# Fitting a minibinder to an Acb2/Tad1 hairpin domain

The starting design is a 93-residue minibinder that lays two helices against a helical face of a bacterial Acb2/Tad1 hairpin domain-containing protein.

Target: MRCTVPKFPQGSIEELENRFLHHAPKKDQAQRYERNRAHALTLAARLVDHCPPSRELSLALTKLEEVVFWANAAIARNE

Starting binder: MSKAFLRVLRIHRRNVRRYLREGNAGKLESSVEALVELLESIAEKTDDPELARKIREAARELSSLLSEPDPDLRRIASIVEDIADEIFEDAAQ

The two are predicted to dock like this:
Amino acid sequence: MRCTVPKFPQGSIEELENRFLHHAPKKDQAQRYERNRAHALTLAARLVDHCPPSRELSLALTKLEEVVFWANAAIARNE
Amino acid sequence: MSKAFLRVLRIHRRNVRRYLREGNAGKLESSVEALVELLESIAEKTDDPELARKIREAARELSSLLSEPDPDLRRIASIVEDIADEIFEDAAQ
């Protein structure tokens, strides 16, 4: 077991740095962030068209926003 | 036709204008890809068969241009402007 960073198991410090340090976007990452957001906007429009206005629809749209956030975080944190 | 479609169409068109001005081909292509899907949804909801046909033609042409190795971004933006204008004009009636 590697102890170069005494408070964490091997790999833990890299994980913390990955999660909390700023990542400059690589060239195609910005395109993929925009792609995820743009498709989510189109899906949001379809949900509003297909579903009656409701608290459930509002929650679905909120969750869709969170989907985009986490999808883009996955790209930023793991590449 | 749903106001949500028109609002998102306005957003995608605004983004295409912005990314063309900025020279950001990647983001422009991403916006247009999502716009093509929106156009297909709009065509399904459009009562005017001639407008629906024009919308589907625009969507096909945009998809074809996007598949090219070095897409003609100005041509793409021109098609987006023309079809968005027709949709907004129809909705204003």

On the binder's first helix, A4, F5, V8 and H12 cover a largely nonpolar patch around target A38, L41, A45 and V48. The second helix runs past target Q31, R35, H39, T42 and R46, with salt bridges from binder E33 to target R35 and binder K45 to target D49.

All structures and binding outcomes here are predictions, with no experimental measurements behind them. Each variant is compared with its parent, the best design so far.

## 1. I11F/A34I

What happens when both side chains grow?

Prediction: Affinity decreases sharply, and no reliable complex emerges. Binder I11 only grazes target L41, but binder A34 sits against target A38 and H39, its backbone hydrogen-bonded to T42. A branched isoleucine may not fit so close.

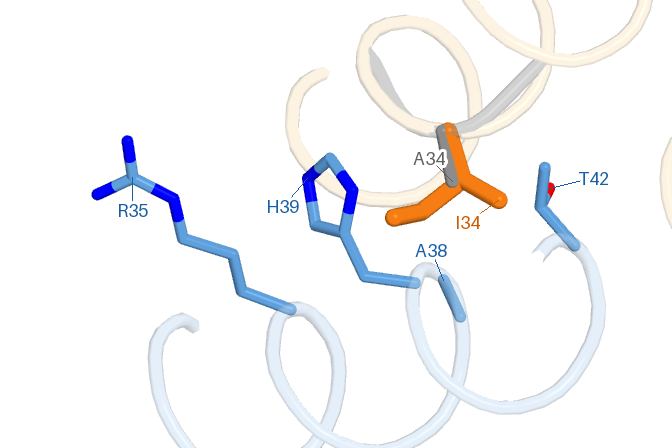
A34I on the parent's pose near target A38, H39 and T42, with old side chains gray, new ones orange and target residues blue. Only one of the repeated predictions is pictured each time, with dashes for its possible hydrogen bonds; the text counts only contacts that most of the models share.

## 2. A4K/V8L/H12R/E33T

How does this mostly longer, more positive set fare?

Prediction: Affinity falls steeply, leaving the pose uncertain. Lysine and arginine would bring charge to the target's nonpolar patch, while threonine cannot keep binder E33's salt bridge to target R35. Either could contribute.

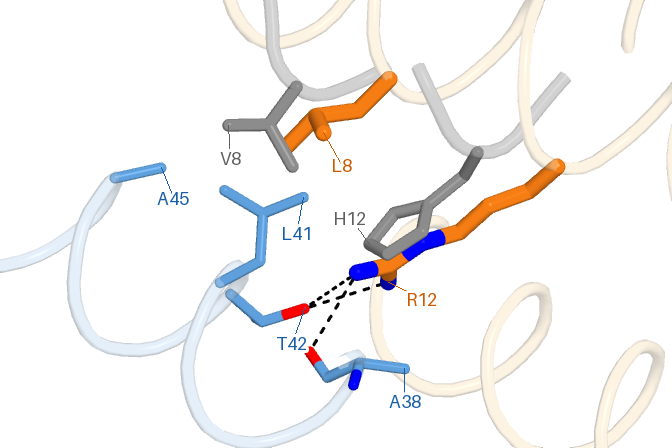
H12R and V8L beside target A38, L41, T42 and A45.

## 3. F5Y/E33K/A34L

What do a hydroxyl, a charge reversal and a leucine do?

Prediction: A large decrease in affinity, without a dependable pose. Binder K33 would face the like-charged target R35, and binder L34 may crowd target A38 and H39. Tyrosine's own effect cannot be separated.

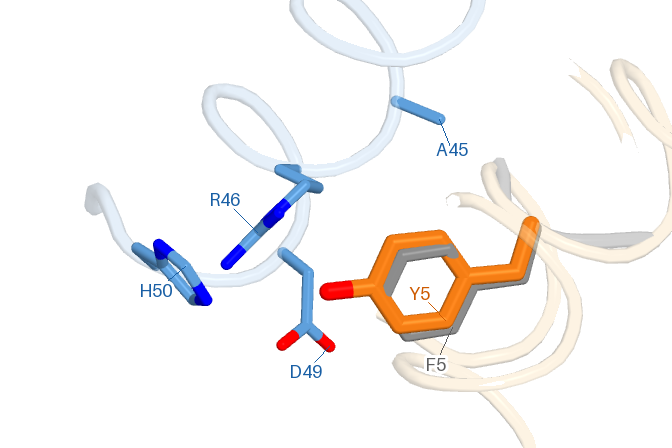
F5Y on the parent's pose near target A45, R46 and D49.

## 4. A4M/F5R/A34L/K45Y

How does the interface respond to these replacements on both helices?

Prediction: Affinity is much lower, and the binder has no clear placement. It gives up the F5 ring over target A45, R46 and D49 and the K45 salt bridge to target D49, while enlarging two closely packed alanines.

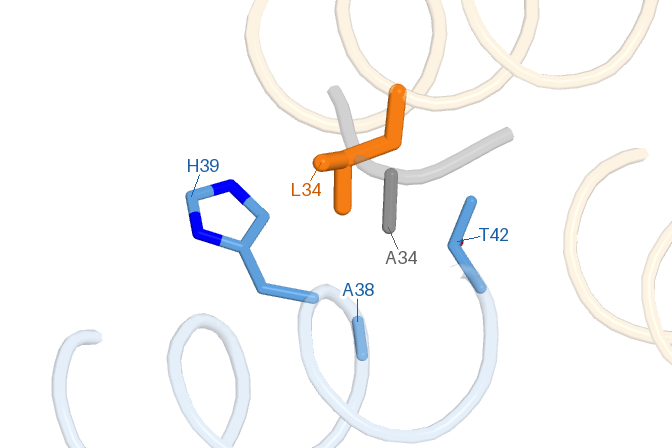
A34L beside target A38, H39 and T42.

## 5. V8Q/I11V/E37Q

What follows from two glutamines and a valine?

Prediction: Affinity drops greatly, and docking becomes unreliable. Binder V8 rests on target L41 and A45, where a polar amide plausibly lacks partners. The other replacements alter a marginal contact with target L41 and the hydrogen-bond partner of target H39.

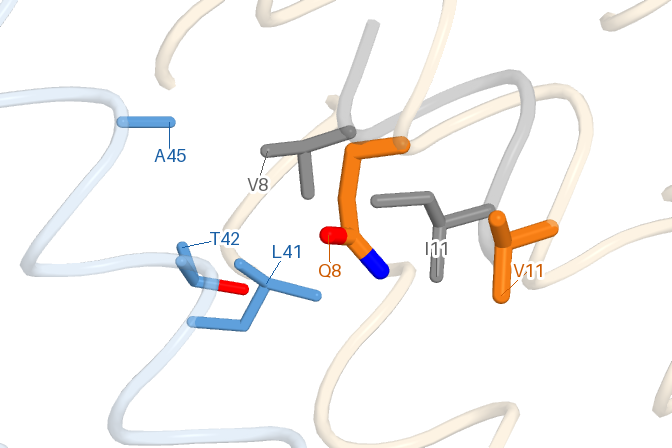
V8Q and I11V near target L41, T42 and A45.

## 6. F5Y/V8A/H12F

What does reshaping the first helix this way do?

Prediction: Affinity increases. Binder Y5 keeps the ring's packing and adds a hydrogen bond to target D49. Binder A8 still touches target L41 but leaves A45, and binder F12 covers target A38 and L41 without histidine's hydrogen bond to T42. Binder L38 also loses target T42.

A nonpolar ring with a small neighbor may suit this patch, though no replacement is tested alone. All three carry forward.

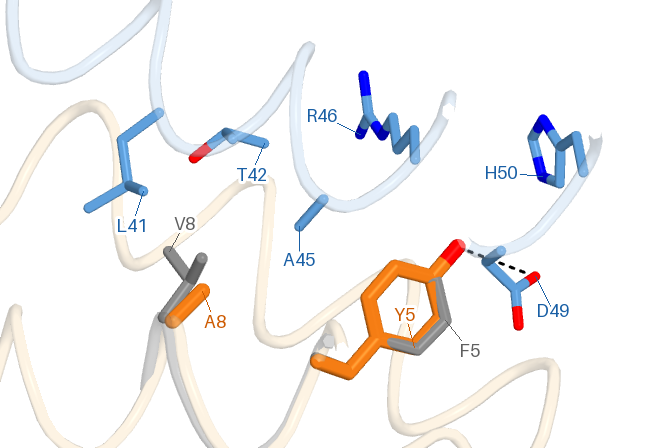
F5Y and V8A near target L41, A45, R46 and D49.

## 7. A4L/Y5F/Y19N

What if a leucine arrives and both tyrosines change?

Prediction: Affinity decreases heavily, with no trustworthy pose. The lost hydroxyls hydrogen-bond to target D49 and E34 in the parent. Since the starting design docks with F5, crowding at target A45 and V48 or losing the Y19 ring seems a likelier cause.

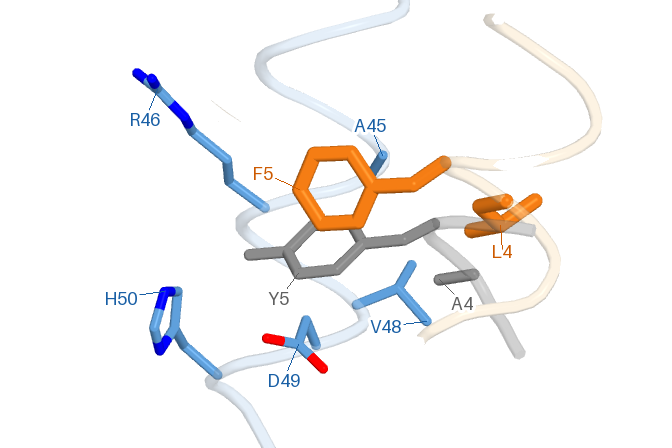
Y5F and A4L beside target A45, V48 and D49.

## 8. Y19R/S30H/A34T/E37Q

How do these polar replacements compare with the parent?

Prediction: Affinity is far lower, and the complex is poorly defined. Arginine could pair with target E34, but histidine and threonine add bulk where binder S30 and A34 lie close to the target helix.

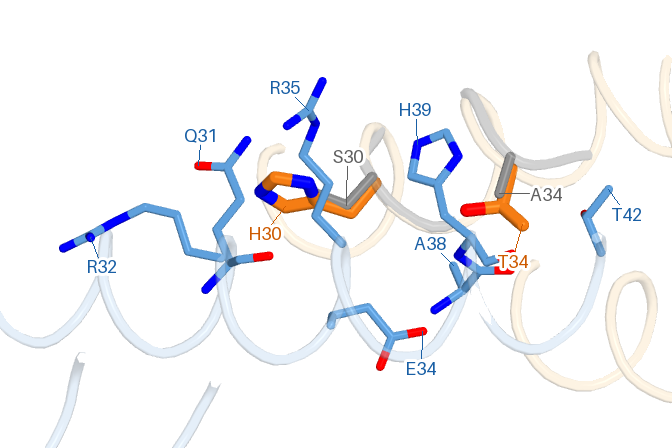
S30H and A34T on the parent's pose near target Q31, E34, R35 and H39.

## 9. A4S/E29N/S30A/A34G

What happens with mostly smaller side chains?

Prediction: Affinity rises. Binder S4 keeps its packing and gains a hydrogen bond to target A45's backbone. Binder A30 trades a hydrogen bond for packing on target Q31, while N29 makes no lasting contact. Binder G34 leaves target A38 and H39 but retains the backbone bond to T42, which binder E37 now touches too.

Less bulk may let the helices settle together. All four replacements enter the parent.

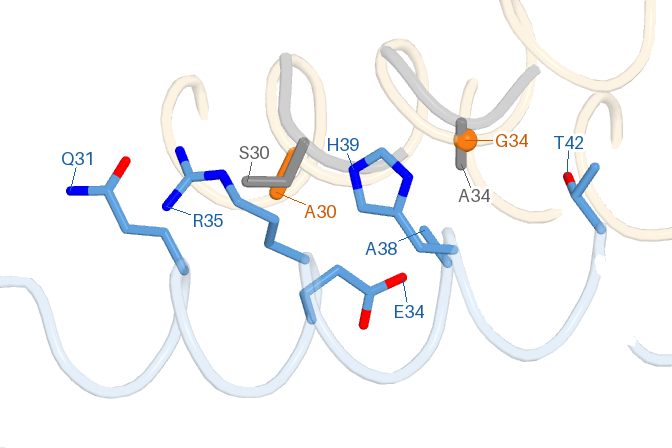
S30A and A34G beside target Q31, E34, A38 and T42.

## 10. S2Y/F12M

What comes of adding one ring and removing another?

Prediction: Affinity decreases substantially. Binder Y2 loses the hydrogen bond that S2 makes to target D49 in the parent. Binder M12 still meets target A38 and L41, though a flexible chain may fit less snugly. The second helix gains a hydrogen bond to target E34 but loses packing on Q31 and T42.

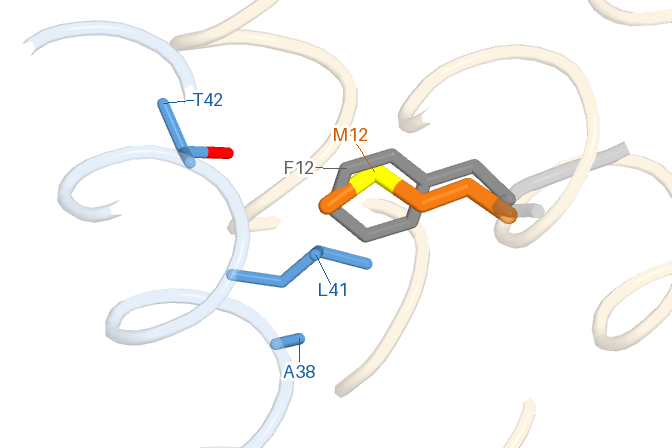
F12M near target A38, L41 and T42.

## 11. F12L/A30I

How do branched hydrocarbons behave here?

Prediction: Affinity plunges, and no convincing pose remains. Leucine removes the ring over target A38 and L41, while isoleucine may overfill binder A30's space against target Q31, E34 and R35.

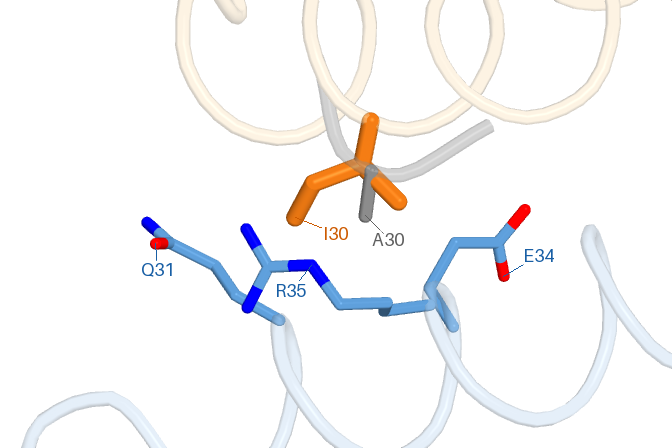
A30I beside target Q31, E34 and R35.

## 12. A30G/E37P

What do glycine and proline do in the second helix?

Prediction: Affinity increases. Binder G30 only brushes the target. Binder P37 keeps the packing on target T42 and the backbone bond to R46, although binder residues 33 and 37 both lose their hydrogen bonds to target H39. Binder S31, E33 and L38 gain contacts with target E34, Q31 and T42, respectively.

Both new residues usually destabilize helices, but here they may allow closer seating. The pair is kept.

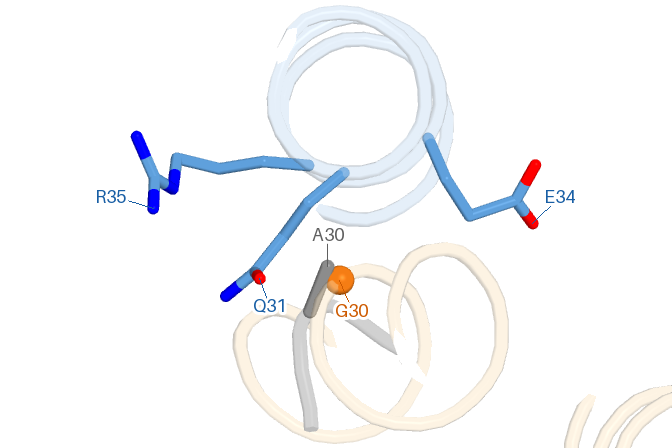
A30G near target Q31, E34 and R35.

## 13. I11L/G26K/E33F/L35K

What is the effect of exchanging these charged and uncharged residues?

Prediction: A major decrease in affinity, with the placement unresolved. Phenylalanine cannot reproduce binder E33's polar bonds to target Q31 and R35. Binder G26 and L35 scarcely reach the target, so the lysines could also act through the binder's fold.

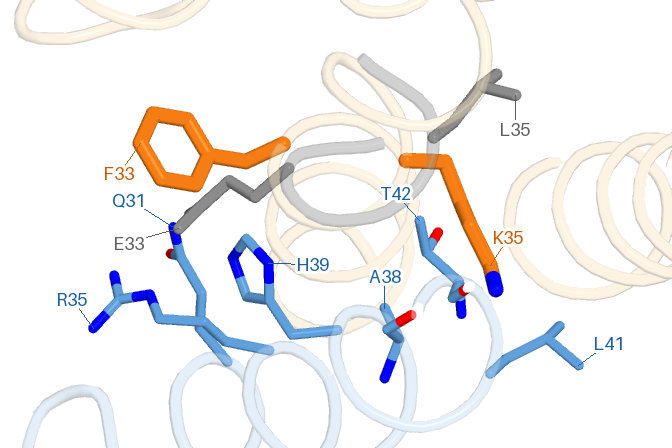
E33F and L35K on the parent's pose near target Q31, R35 and T42.

## 14. N15H/S41Q

What changes when two polar side chains lengthen?

Prediction: Affinity decreases. Binder H15, like asparagine, just skims target E34. Binder Q41 rests on target R46 without serine's hydrogen bond. Binder P37's backbone bond to that arginine and binder S31's contact with target E34 also go, suggesting that glutamine disturbs the seating.

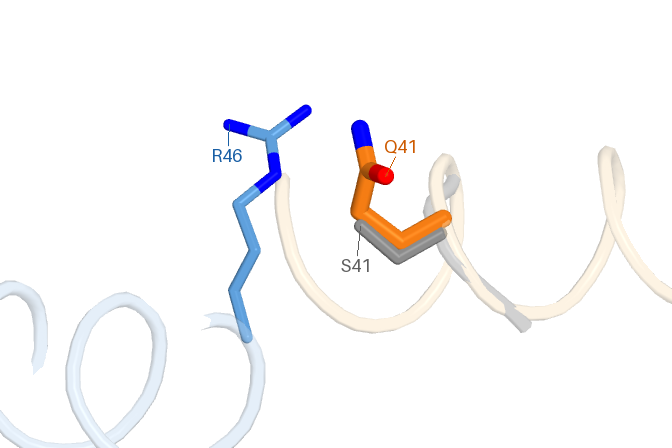
S41Q beside target R46.

## 15. I11V/K27N/S31Y

How does the binder take two shorter side chains and a tyrosine?

Prediction: Affinity falls a long way. Binder V11 and N27 still touch target L41 and E34, but binder Y31 meets target A38 instead of E34, and binder E33's bond to target Q31 disappears. Tyrosine may wedge the helices apart, and asparagine removes a positive charge near target E34.

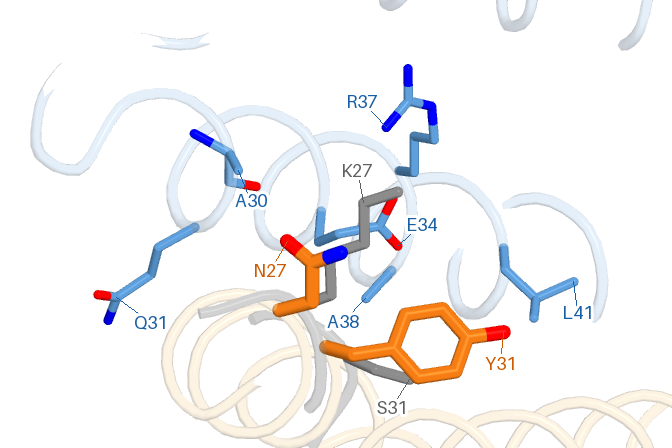
S31Y and K27N near target Q31, E34 and A38.

## 16. F12L/S31M

What results from leucine paired with methionine?

Prediction: Affinity goes down. Binder L12 holds target L41 but no longer reaches A38. Binder M31 keeps serine's contact with target E34, and binder K27 gains one with target A30. The reduced coverage at position 12 is a plausible cause.

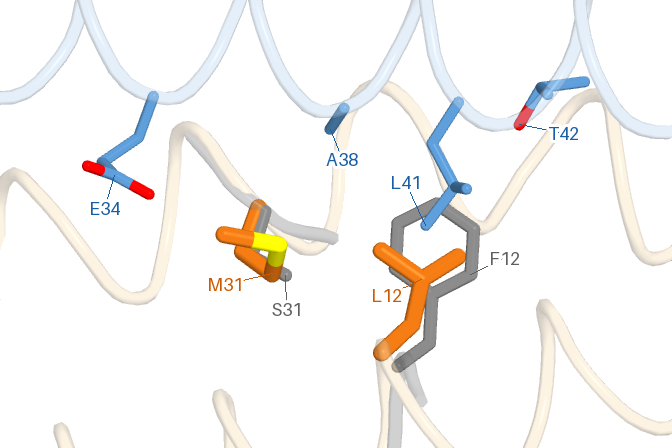
F12L and S31M beside target E34, A38 and L41.

## 17. K27H/E33P

What do histidine and proline do at these charged positions?

Prediction: Affinity decreases by a wide margin. Binder H27 still lies against target E34, though probably with little charge. Binder P33 touches target R35 but loses the salt bridge and the hydrogen bond to target Q31. Packing alone apparently cannot replace these polar attractions.

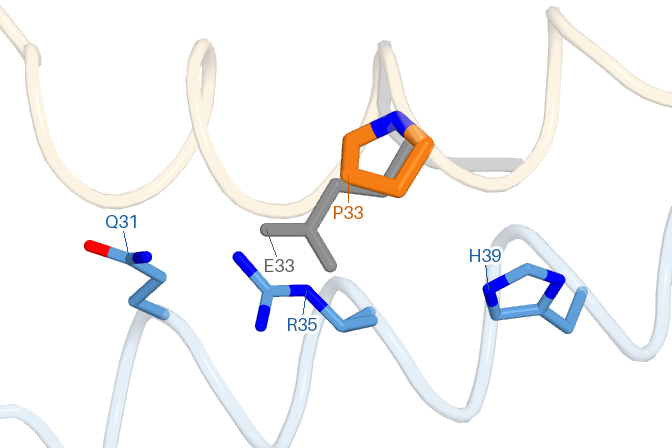
E33P near target Q31, R35 and H39.

## What this target wants

Variant 12 is the best design, with a confidently modelled interface and much higher predicted affinity than the start. It carries A4S/F5Y/V8A/H12F/E29N/S30G/A34G/E37P.

Final binder: MSKSYLRALRIFRRNVRRYLREGNAGKLNGSVEGLVPLLESIAEKTDDPELARKIREAARELSSLLSEPDPDLRRIASIVEDIADEIFEDAAQ

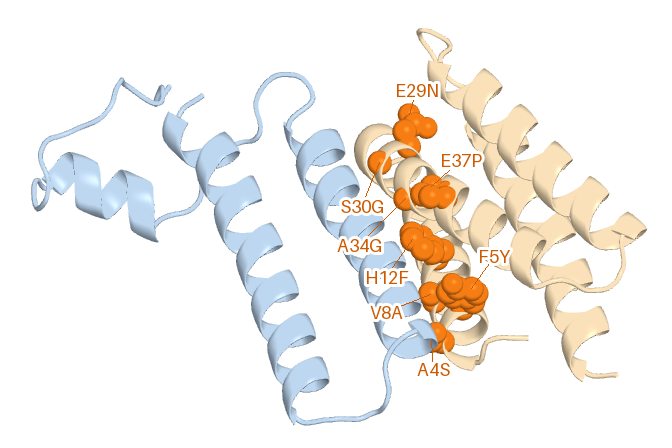
The final complex, with the target pale blue, the binder pale orange and side chains that differ from the start as orange spheres.

Because the replacements come in groups, the preferences at single positions are inferences. On the first helix, the predictions favor small residues at 4 and 8, a ring at 5 against target A45, R46 and D49, and phenylalanine at 12 across target A38 and L41. On the second, they favor glycine at 30 and 34, a small residue at 31 and proline at 37, apparently for a close approach.

The favored design secures this fit with polar contacts: binder E33 to target Q31 and R35, binder Y19 to target E34, binder S41 to target R46, and binder S2 and K45 to target D49. The predictions argue against bulk at binder positions 4, 8, 30, 31 and 34, charge over the nonpolar patch, and giving up the ring at 12 or the acid at 33.